The starting design is a nanobody set against a putative transcriptional regulator from the Terrabacteria group. Every structure and every shift in binding described here is computed from predicted interfaces, not measured.

Target: MRELFHPTAEQMCLSTVLNALGDPTRLQIIKNLAHQEETTCACCNIDLTKSALSHHFKVLRESGIINVRIEGKQRFMSIRYDELDARFPGLLESVIRSI

Starting nanobody: EVQLVESGGGVVQPGGSLRLSCAASGFPSPFLFSYWYRQAAGIERELIASINPLDEPKYVDSVKGRFTISRDNSENTMYLQMNSLRAEDTGLYYCAKRESGTLDGGGSWGGGQYVWGQGTLVTVSS

The predicted pose of the binder on its target:
């Protein structure tokens, strides 16, 4: 398996981040991830196929919003709160409060 | 860098109340995932309360219904309201934040570590 791409904070682009957040499914994923610091895909209670969910996670990961850490067979996902807030102050907090 | 300072500890009789505060300094917002731990003498620190970015608290059973975690991000402060205190609540109380980590230019995720305060002592005795 290839290494997963994660942009650095300096590589994050506001339009890409806003585009990634501009989808109801991805907003629900963010809400699910906000419950705890790190979780697996099985904690996301969304009625979609595994491949469709994988696409949404890829969009979020490649925009810089989430981190995906692989440990064995498990993918652990978390929101990159500190980096997003440093790059785009207040943006993610406002989005989370509005979901 | 984030620094955490606890206050509000003291001596109180059983059944009494105390409110602990945890003041943070630094950027970014330190209280998106925030924790209170306590440590009785000779025992490991025990997580007793947490709060997530959705303002959803969680408590261990021994404090549920008696303790309330809250935060005021405009003041960079987290609180623990402790009611109906018991002798077994005696200990050193810590606030904590886990850093979420950062990626460097090489794409390496530097996993977060806990940032701790120095603790504030709560003594429940008659």
């Amino acid at each position: 398996m290839r290494e997963l791409f994660h942009p650095t904070a300096e590589q994050m682009c506001l339009s890409t981040v806003l585009n990634a957040l501009g989808d109801p499914t991805r907003l629900q994923i963010i809400k699910n991830l906000a419950h705890q610091e790190e979780t697996t895909c099985a904690c996301c209670n969304i009625d979609l196929t595994k491949s469709a969910l994988s696409h949404h996670f890829k969009v979020l990961r490649e925009s810089g919003i989430i981190n995906v850490r692989i440990e064995g067979k498990q993918r652990f996902m978390s929101i990159r709160y500190d980096e997003l807030d440093a790059r785009f102050p207040g943006l993610l907090e406002s989005v989370i409060r509005s979901i | 860098e984030v620094q955490l300072v606890e206050s509000g500890g003291g001596v109180v009789q059983p059944g009494g109340s105390l409110r602990l505060s945890c003041a943070a300094s630094g950027f970014p917002s330190p209280f998106l995932f925030s924790y209170w731990y306590r440590q009785a003498a000779g025992i490991e620190r025990e997580l007793i309360a947490s709060i997530n970015p959705l303002d959803e608290p969680k408590y261990v059973d021994s404090v549920k219904g008696r303790f309330t975690i809250s935060r005021d991000n405009s003041e960079n402060t987290m609180y623990l309201q402790m009611n109906s205190l018991r002798a077994e609540d005696t200990g050193l109380y810590y606030c904590a934040k886990r850093e979420s980590g950062t990626l460097d230019g090489g794409g390496s995720w530097g996993g977060g570590q806990y940032v701790w305060g120095q603790g504030t002592l709560v003594t429940v005795s008659s």

Residues are numbered sequentially along each chain, not by an antibody scheme. In CDR1, the binder's F33 lies across target H35, Q36, E37 and Y81, and its Y35 hydrogen-bonds to target E37. CDR2 gathers around target A34 and H35. CDR3 forms salt bridges with target E37 and D82 and reaches on to H6, N67, R80 and E83.

The first mutant combines T102N and Y114H in CDR3, and its predicted affinity comes out even with the starting design. Threonine rests against target E83, whereas asparagine only grazes it. Neither side chain at binder position 114 holds a steady contact, and the changes are dropped.

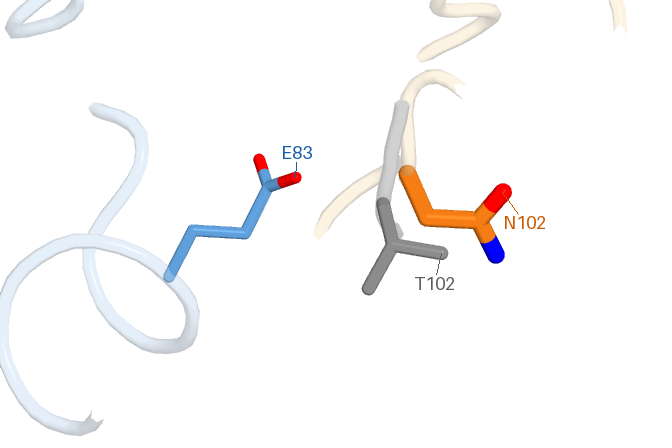
T102N beside target E83, with the old side chain gray, the new one orange and the target's residues blue. The close-ups each come from a single predicted structure, whose polar contacts are dashed; the description keeps to bonds found in a majority of the models.

The P53F and L103R mutant shows essentially unchanged binding in the model. In CDR2, phenylalanine keeps proline's contact with target Y81 but trades A34 for E93 and I96. In CDR3, arginine keeps leucine's contacts and adds hydrogen bonds to target H6 and N67. The extra contacts bring no net gain, and neither change is kept.

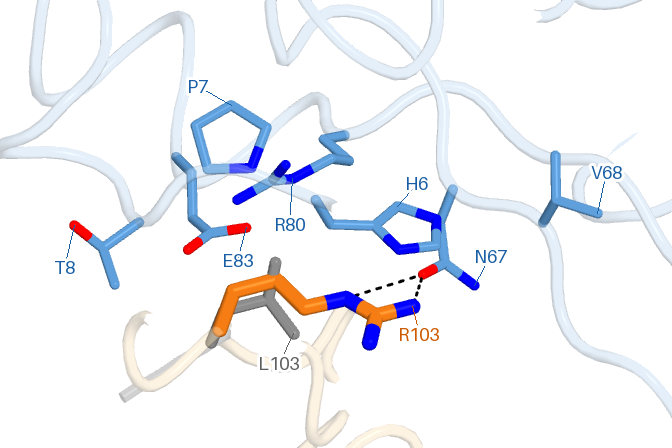
L103R among target H6, N67, R80 and E83.

E56Y with S100K is predicted to leave the nanobody about as good a binder as before. At CDR2 position 56, packing replaces a hydrogen bond to target H35. In CDR3, lysine gives up serine's hydrogen bonds to target D82. The contacts do not explain why this costs so little, and the starting design stays.

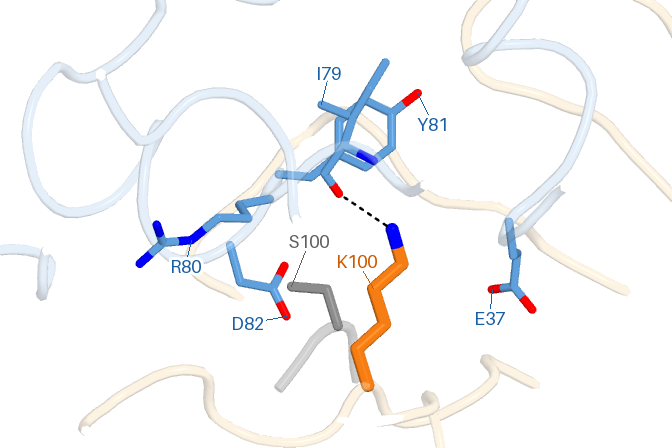
S100K near target E37, Y81 and D82.

Compared with the starting design, the binder carrying L103Y shows a gain in predicted affinity. Tyrosine preserves the backbone hydrogen bond to target E83 and the packing against H6, while exchanging R80 for P7 and T8. Its broad ring may suit this loop near the target's N terminus. Binder F33 also picks up target A34, and this becomes the best design so far.

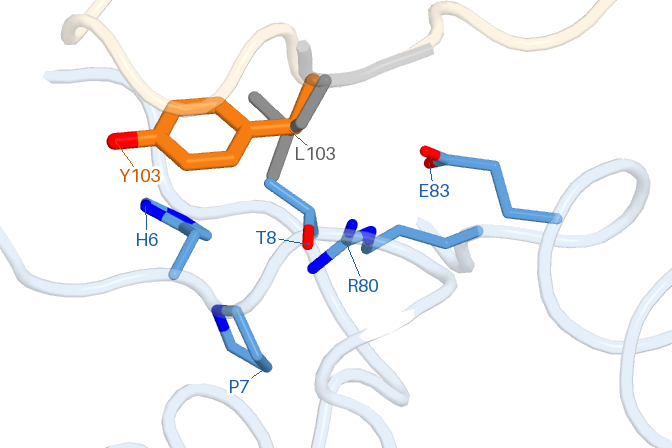
L103Y with target H6, P7, T8, R80 and E83.

N52Y produces far looser computed binding than the best design so far. The compact CDR2 asparagine lies against target H35, but with tyrosine the complex cannot be modelled reliably. The ring may be too large for the site, and it is rejected.

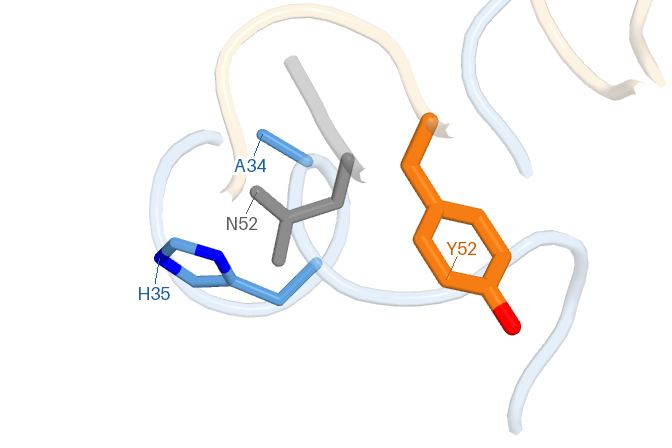
N52Y beside target A34 and H35.

Y35W is predicted to be strongly unfavorable and is set aside. The CDR1 tyrosine both packs against target E37 and hydrogen-bonds to it. The tryptophan mutant has no dependable placement, so the bulkier ring and missing hydroxyl are only plausible causes.

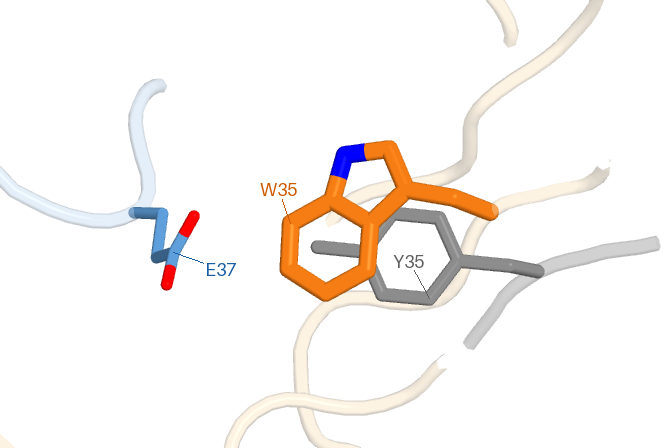
Y35W beside target E37.

The predicted affinity of the F31L mutant comes out ahead of the best design so far. Both side chains at this CDR1 position lie against target Y81, L92 and E93. Nearby, binder S29 gains hydrogen bonds to target D82 and D85, and binder L32 meets D82, though some packing is lost in the other loops. The smaller leucine may let CDR1 settle more comfortably, and it is carried forward.

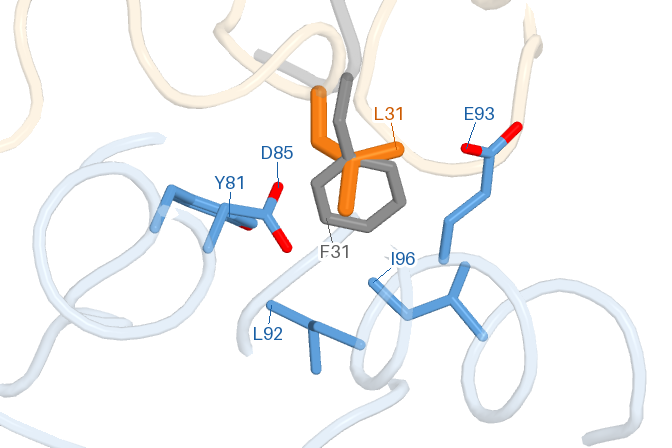
F31L among target Y81, D85, L92, E93 and I96.

The T102S mutant shows unchanged modelled binding. Serine rests on target E83 as threonine does, which suggests that the methyl group matters little. Threonine stays.

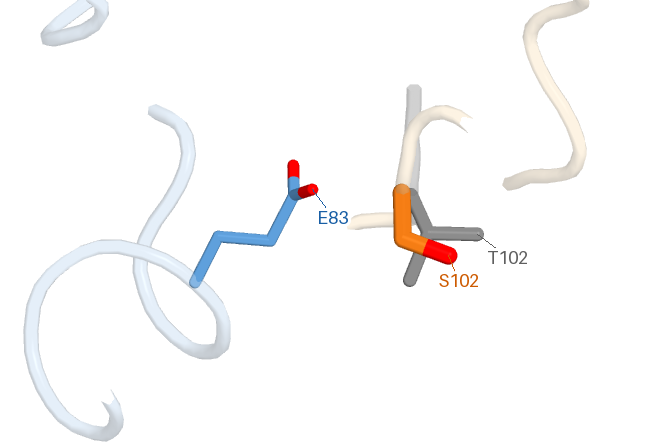
T102S beside target E83.

Made in the design that now carries F31L, N52Y is predicted to leave a far poorer binder. Asparagine here only brushes target A34 and H35, yet tyrosine again yields no trustworthy complex and is discarded. A residue with little contact may still have little room to grow.

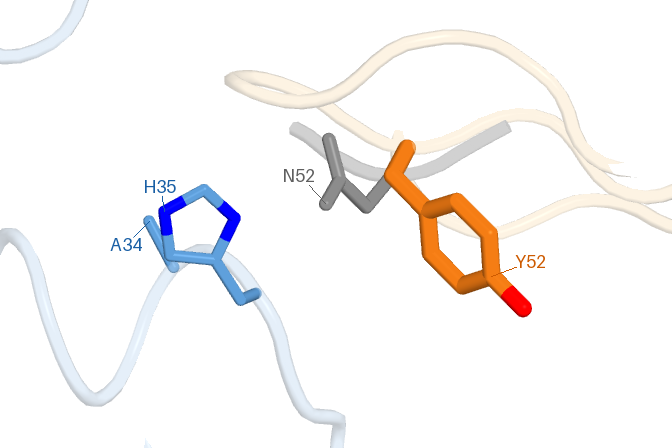
N52Y with target A34 and H35.

The binder carrying E56Y and G106L shows a loss of predicted affinity relative to the best design so far. Tyrosine again swaps the hydrogen bond to target H35 for packing, while CDR3 position 106 has no steady contact before or after. Elsewhere, hydrogen bonds to target D82 and E93 disappear. Neither change can be blamed alone, and both are dropped.

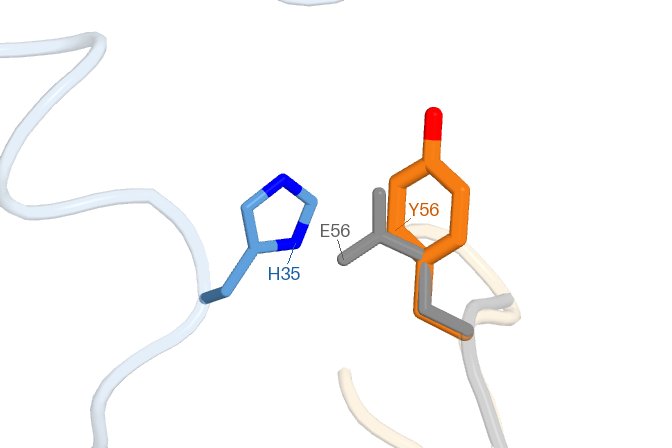
E56Y beside target H35, with the old binder laid onto the new pose.

L54F produces much looser binding in the model. The CDR2 leucine sits on target A34 and H35, and phenylalanine extends to K31 and I96 as well. However, binder F33 leaves target Y81, and hydrogen bonds to target D85 and E93 are lost. The ring may pry at the wider interface, and leucine is retained.

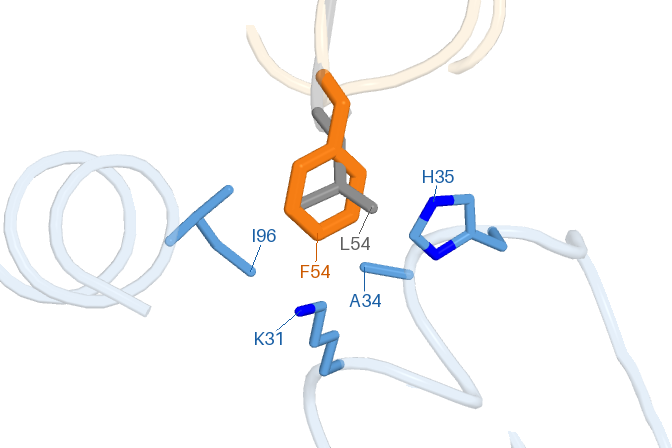
L54F among target K31, A34, H35 and I96.

Y114R has no appreciable effect on predicted binding. The CDR3 tyrosine, which by now hydrogen-bonds to target E37, gives way to a salt bridge with the same residue, while binder S29 loses a hydrogen bond to target D85. One polar partner may simply substitute for another, and the change is not adopted.

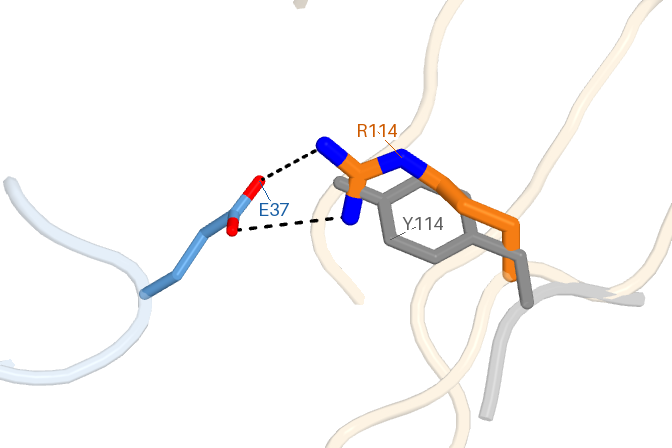
Y114R beside target E37.

The computed affinity of the S100R mutant comes out behind the best design so far. Serine hydrogen-bonds to the target's backbone at Y81 and D82, whereas arginine merely skims target E37, E38, S78 and D82. A short polar side chain seems suited to this close approach, although lysine was tolerated alongside E56Y in the starting design. Serine stays.

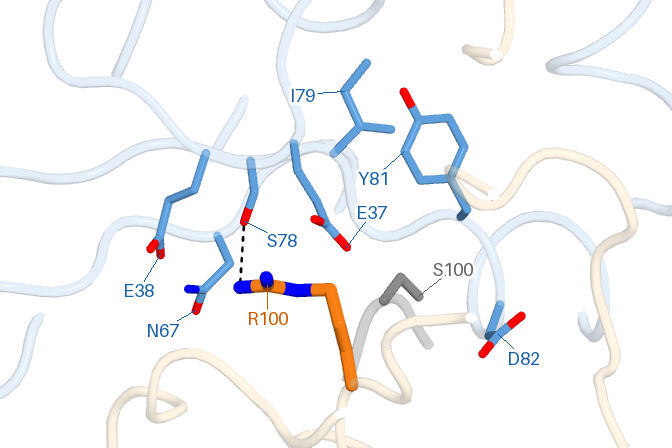
S100R near target E37, E38, S78, Y81 and D82.

The Y103V mutant shows about the same predicted binding. Valine keeps the contact with target H6 and the backbone hydrogen bond to E83, and it also meets R80. An aromatic ring is thus apparently not essential, and the contacts do not explain why leucine fared less well. Tyrosine remains in place.

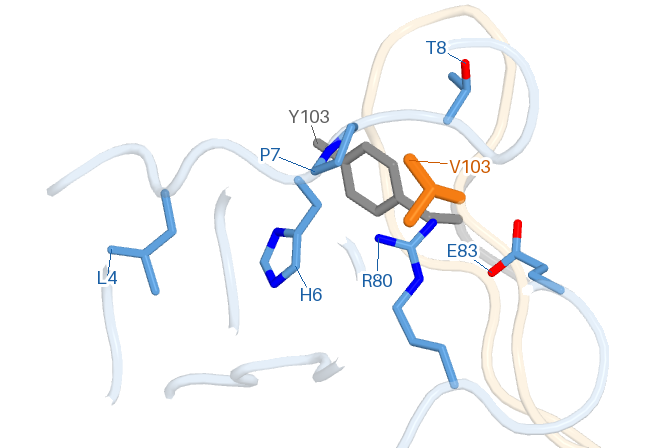
Y103V among target H6, P7, T8, R80 and E83.

Against the best design so far, G101A with Y114R is predicted to make a better binder, and both changes are kept. Arginine again turns the hydrogen bond with target E37 into a salt bridge. Glycine grazes target E83, and alanine adds only faint contact with N67 and R80, but binder Y103 and W109 gain packing on target T8 and H6, respectively. Since Y114R alone was neutral, alanine seems to matter, by itself or with the arginine, perhaps by restraining CDR3.

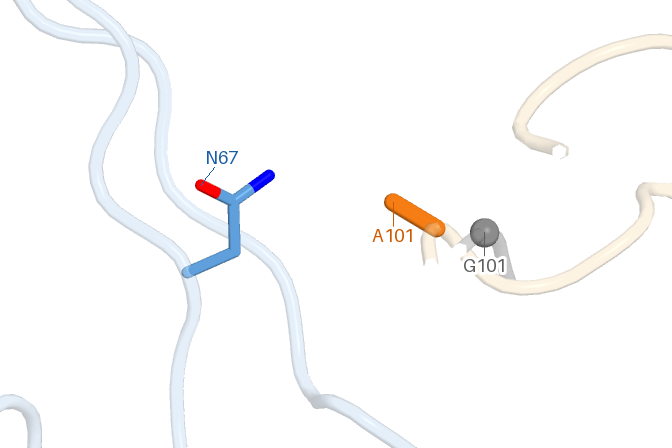
G101A beside target N67.

Compared with this new best design, the binder carrying L54F shows a large loss of expected affinity. Phenylalanine once more adds target K31 and I96 to leucine's A34 and H35. This time nothing is lost elsewhere, so the contacts do not explain the penalty, and the earlier losses cannot be its whole cause. Leucine stays.

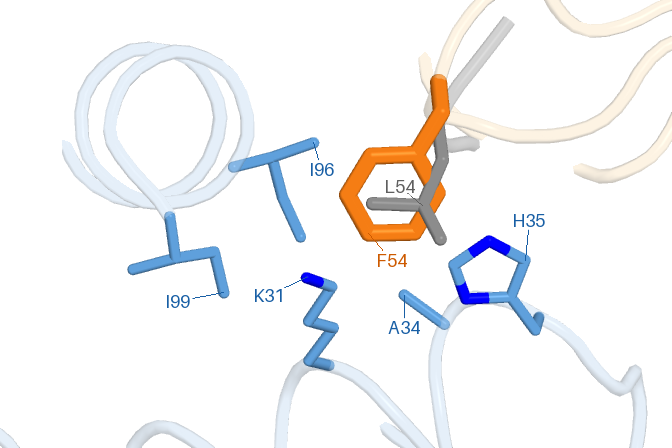
L54F with target K31, A34, H35, I96 and I99.

W109Y produces looser modelled binding and is rejected. The CDR3 tryptophan spans target H6, N67 and R80, while tyrosine finds no lasting contact. The larger indole is probably needed to bridge these side chains, and gains elsewhere do not compensate.

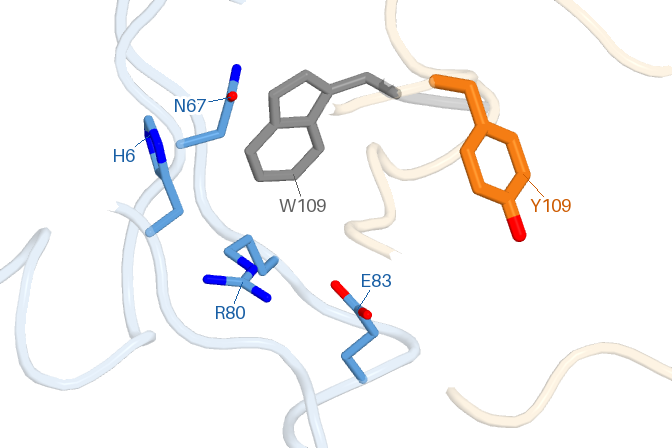
W109Y near target H6, N67, R80 and E83.

R98Y with E99R is predicted to be favorable, and both CDR3 changes are kept. At position 98, packing against target E37 replaces a salt bridge, though binder R114 still pairs with that carboxylate. At position 99, a glutamate with no steady contact becomes an arginine that forms a salt bridge with target D82. Positive charge may now be better spread over the acidic surface, but neither change is tested alone.

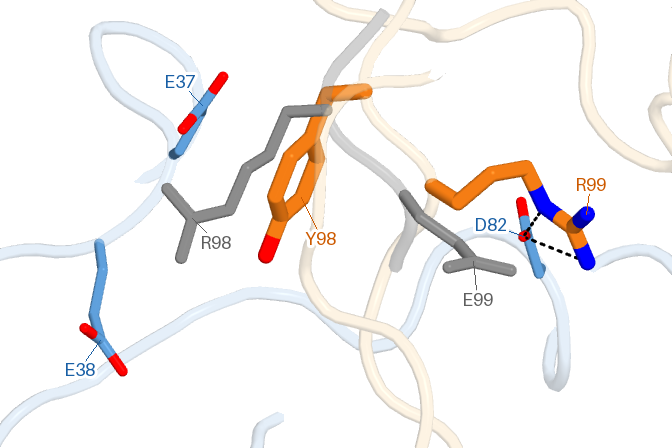
R98Y and E99R with target E37, E38 and D82.

This mutant is the best design overall. It carries F31L, R98Y, E99R, G101A, L103Y and Y114R, and it is predicted to bind far better than the start, through a confidently modelled interface.

Final nanobody: EVQLVESGGGVVQPGGSLRLSCAASGFPSPLLFSYWYRQAAGIERELIASINPLDEPKYVDSVKGRFTISRDNSENTMYLQMNSLRAEDTGLYYCAKYRSATYDGGGSWGGGQRVWGQGTLVTVSS

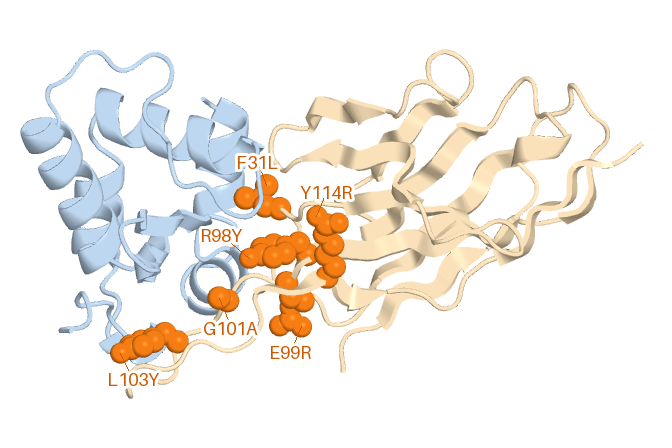
The whole final complex, with the target pale blue, the binder pale orange and the side chains that differ from the start as orange spheres.

The predictions favor a binder that covers the target's helices with closely fitted nonpolar side chains: leucine at 31 against target Y81, L92, E93 and I96, phenylalanine at 33 across target A34 to E37 and Y81, and leucine at 54 on target A34 and H35. The acidic residues are best met by a mix of charge, hydrogen bonding and packing, with binder Y35, Y98 and R114 around target E37, and binder R99 and the short S100 at target D82. Elsewhere in CDR3, they favor tryptophan at 109, tyrosine or valine at 103, and alanine at 101 in company with R114, while position 102 tolerates small polar residues.

The predictions argue most strongly against tyrosine at binder position 52, phenylalanine at 54 and tryptophan at 35, and also against arginine at 100 and tyrosine at 109. Around target A34 to E37, a larger side chain is no assurance of a better fit, even when it touches more of the target.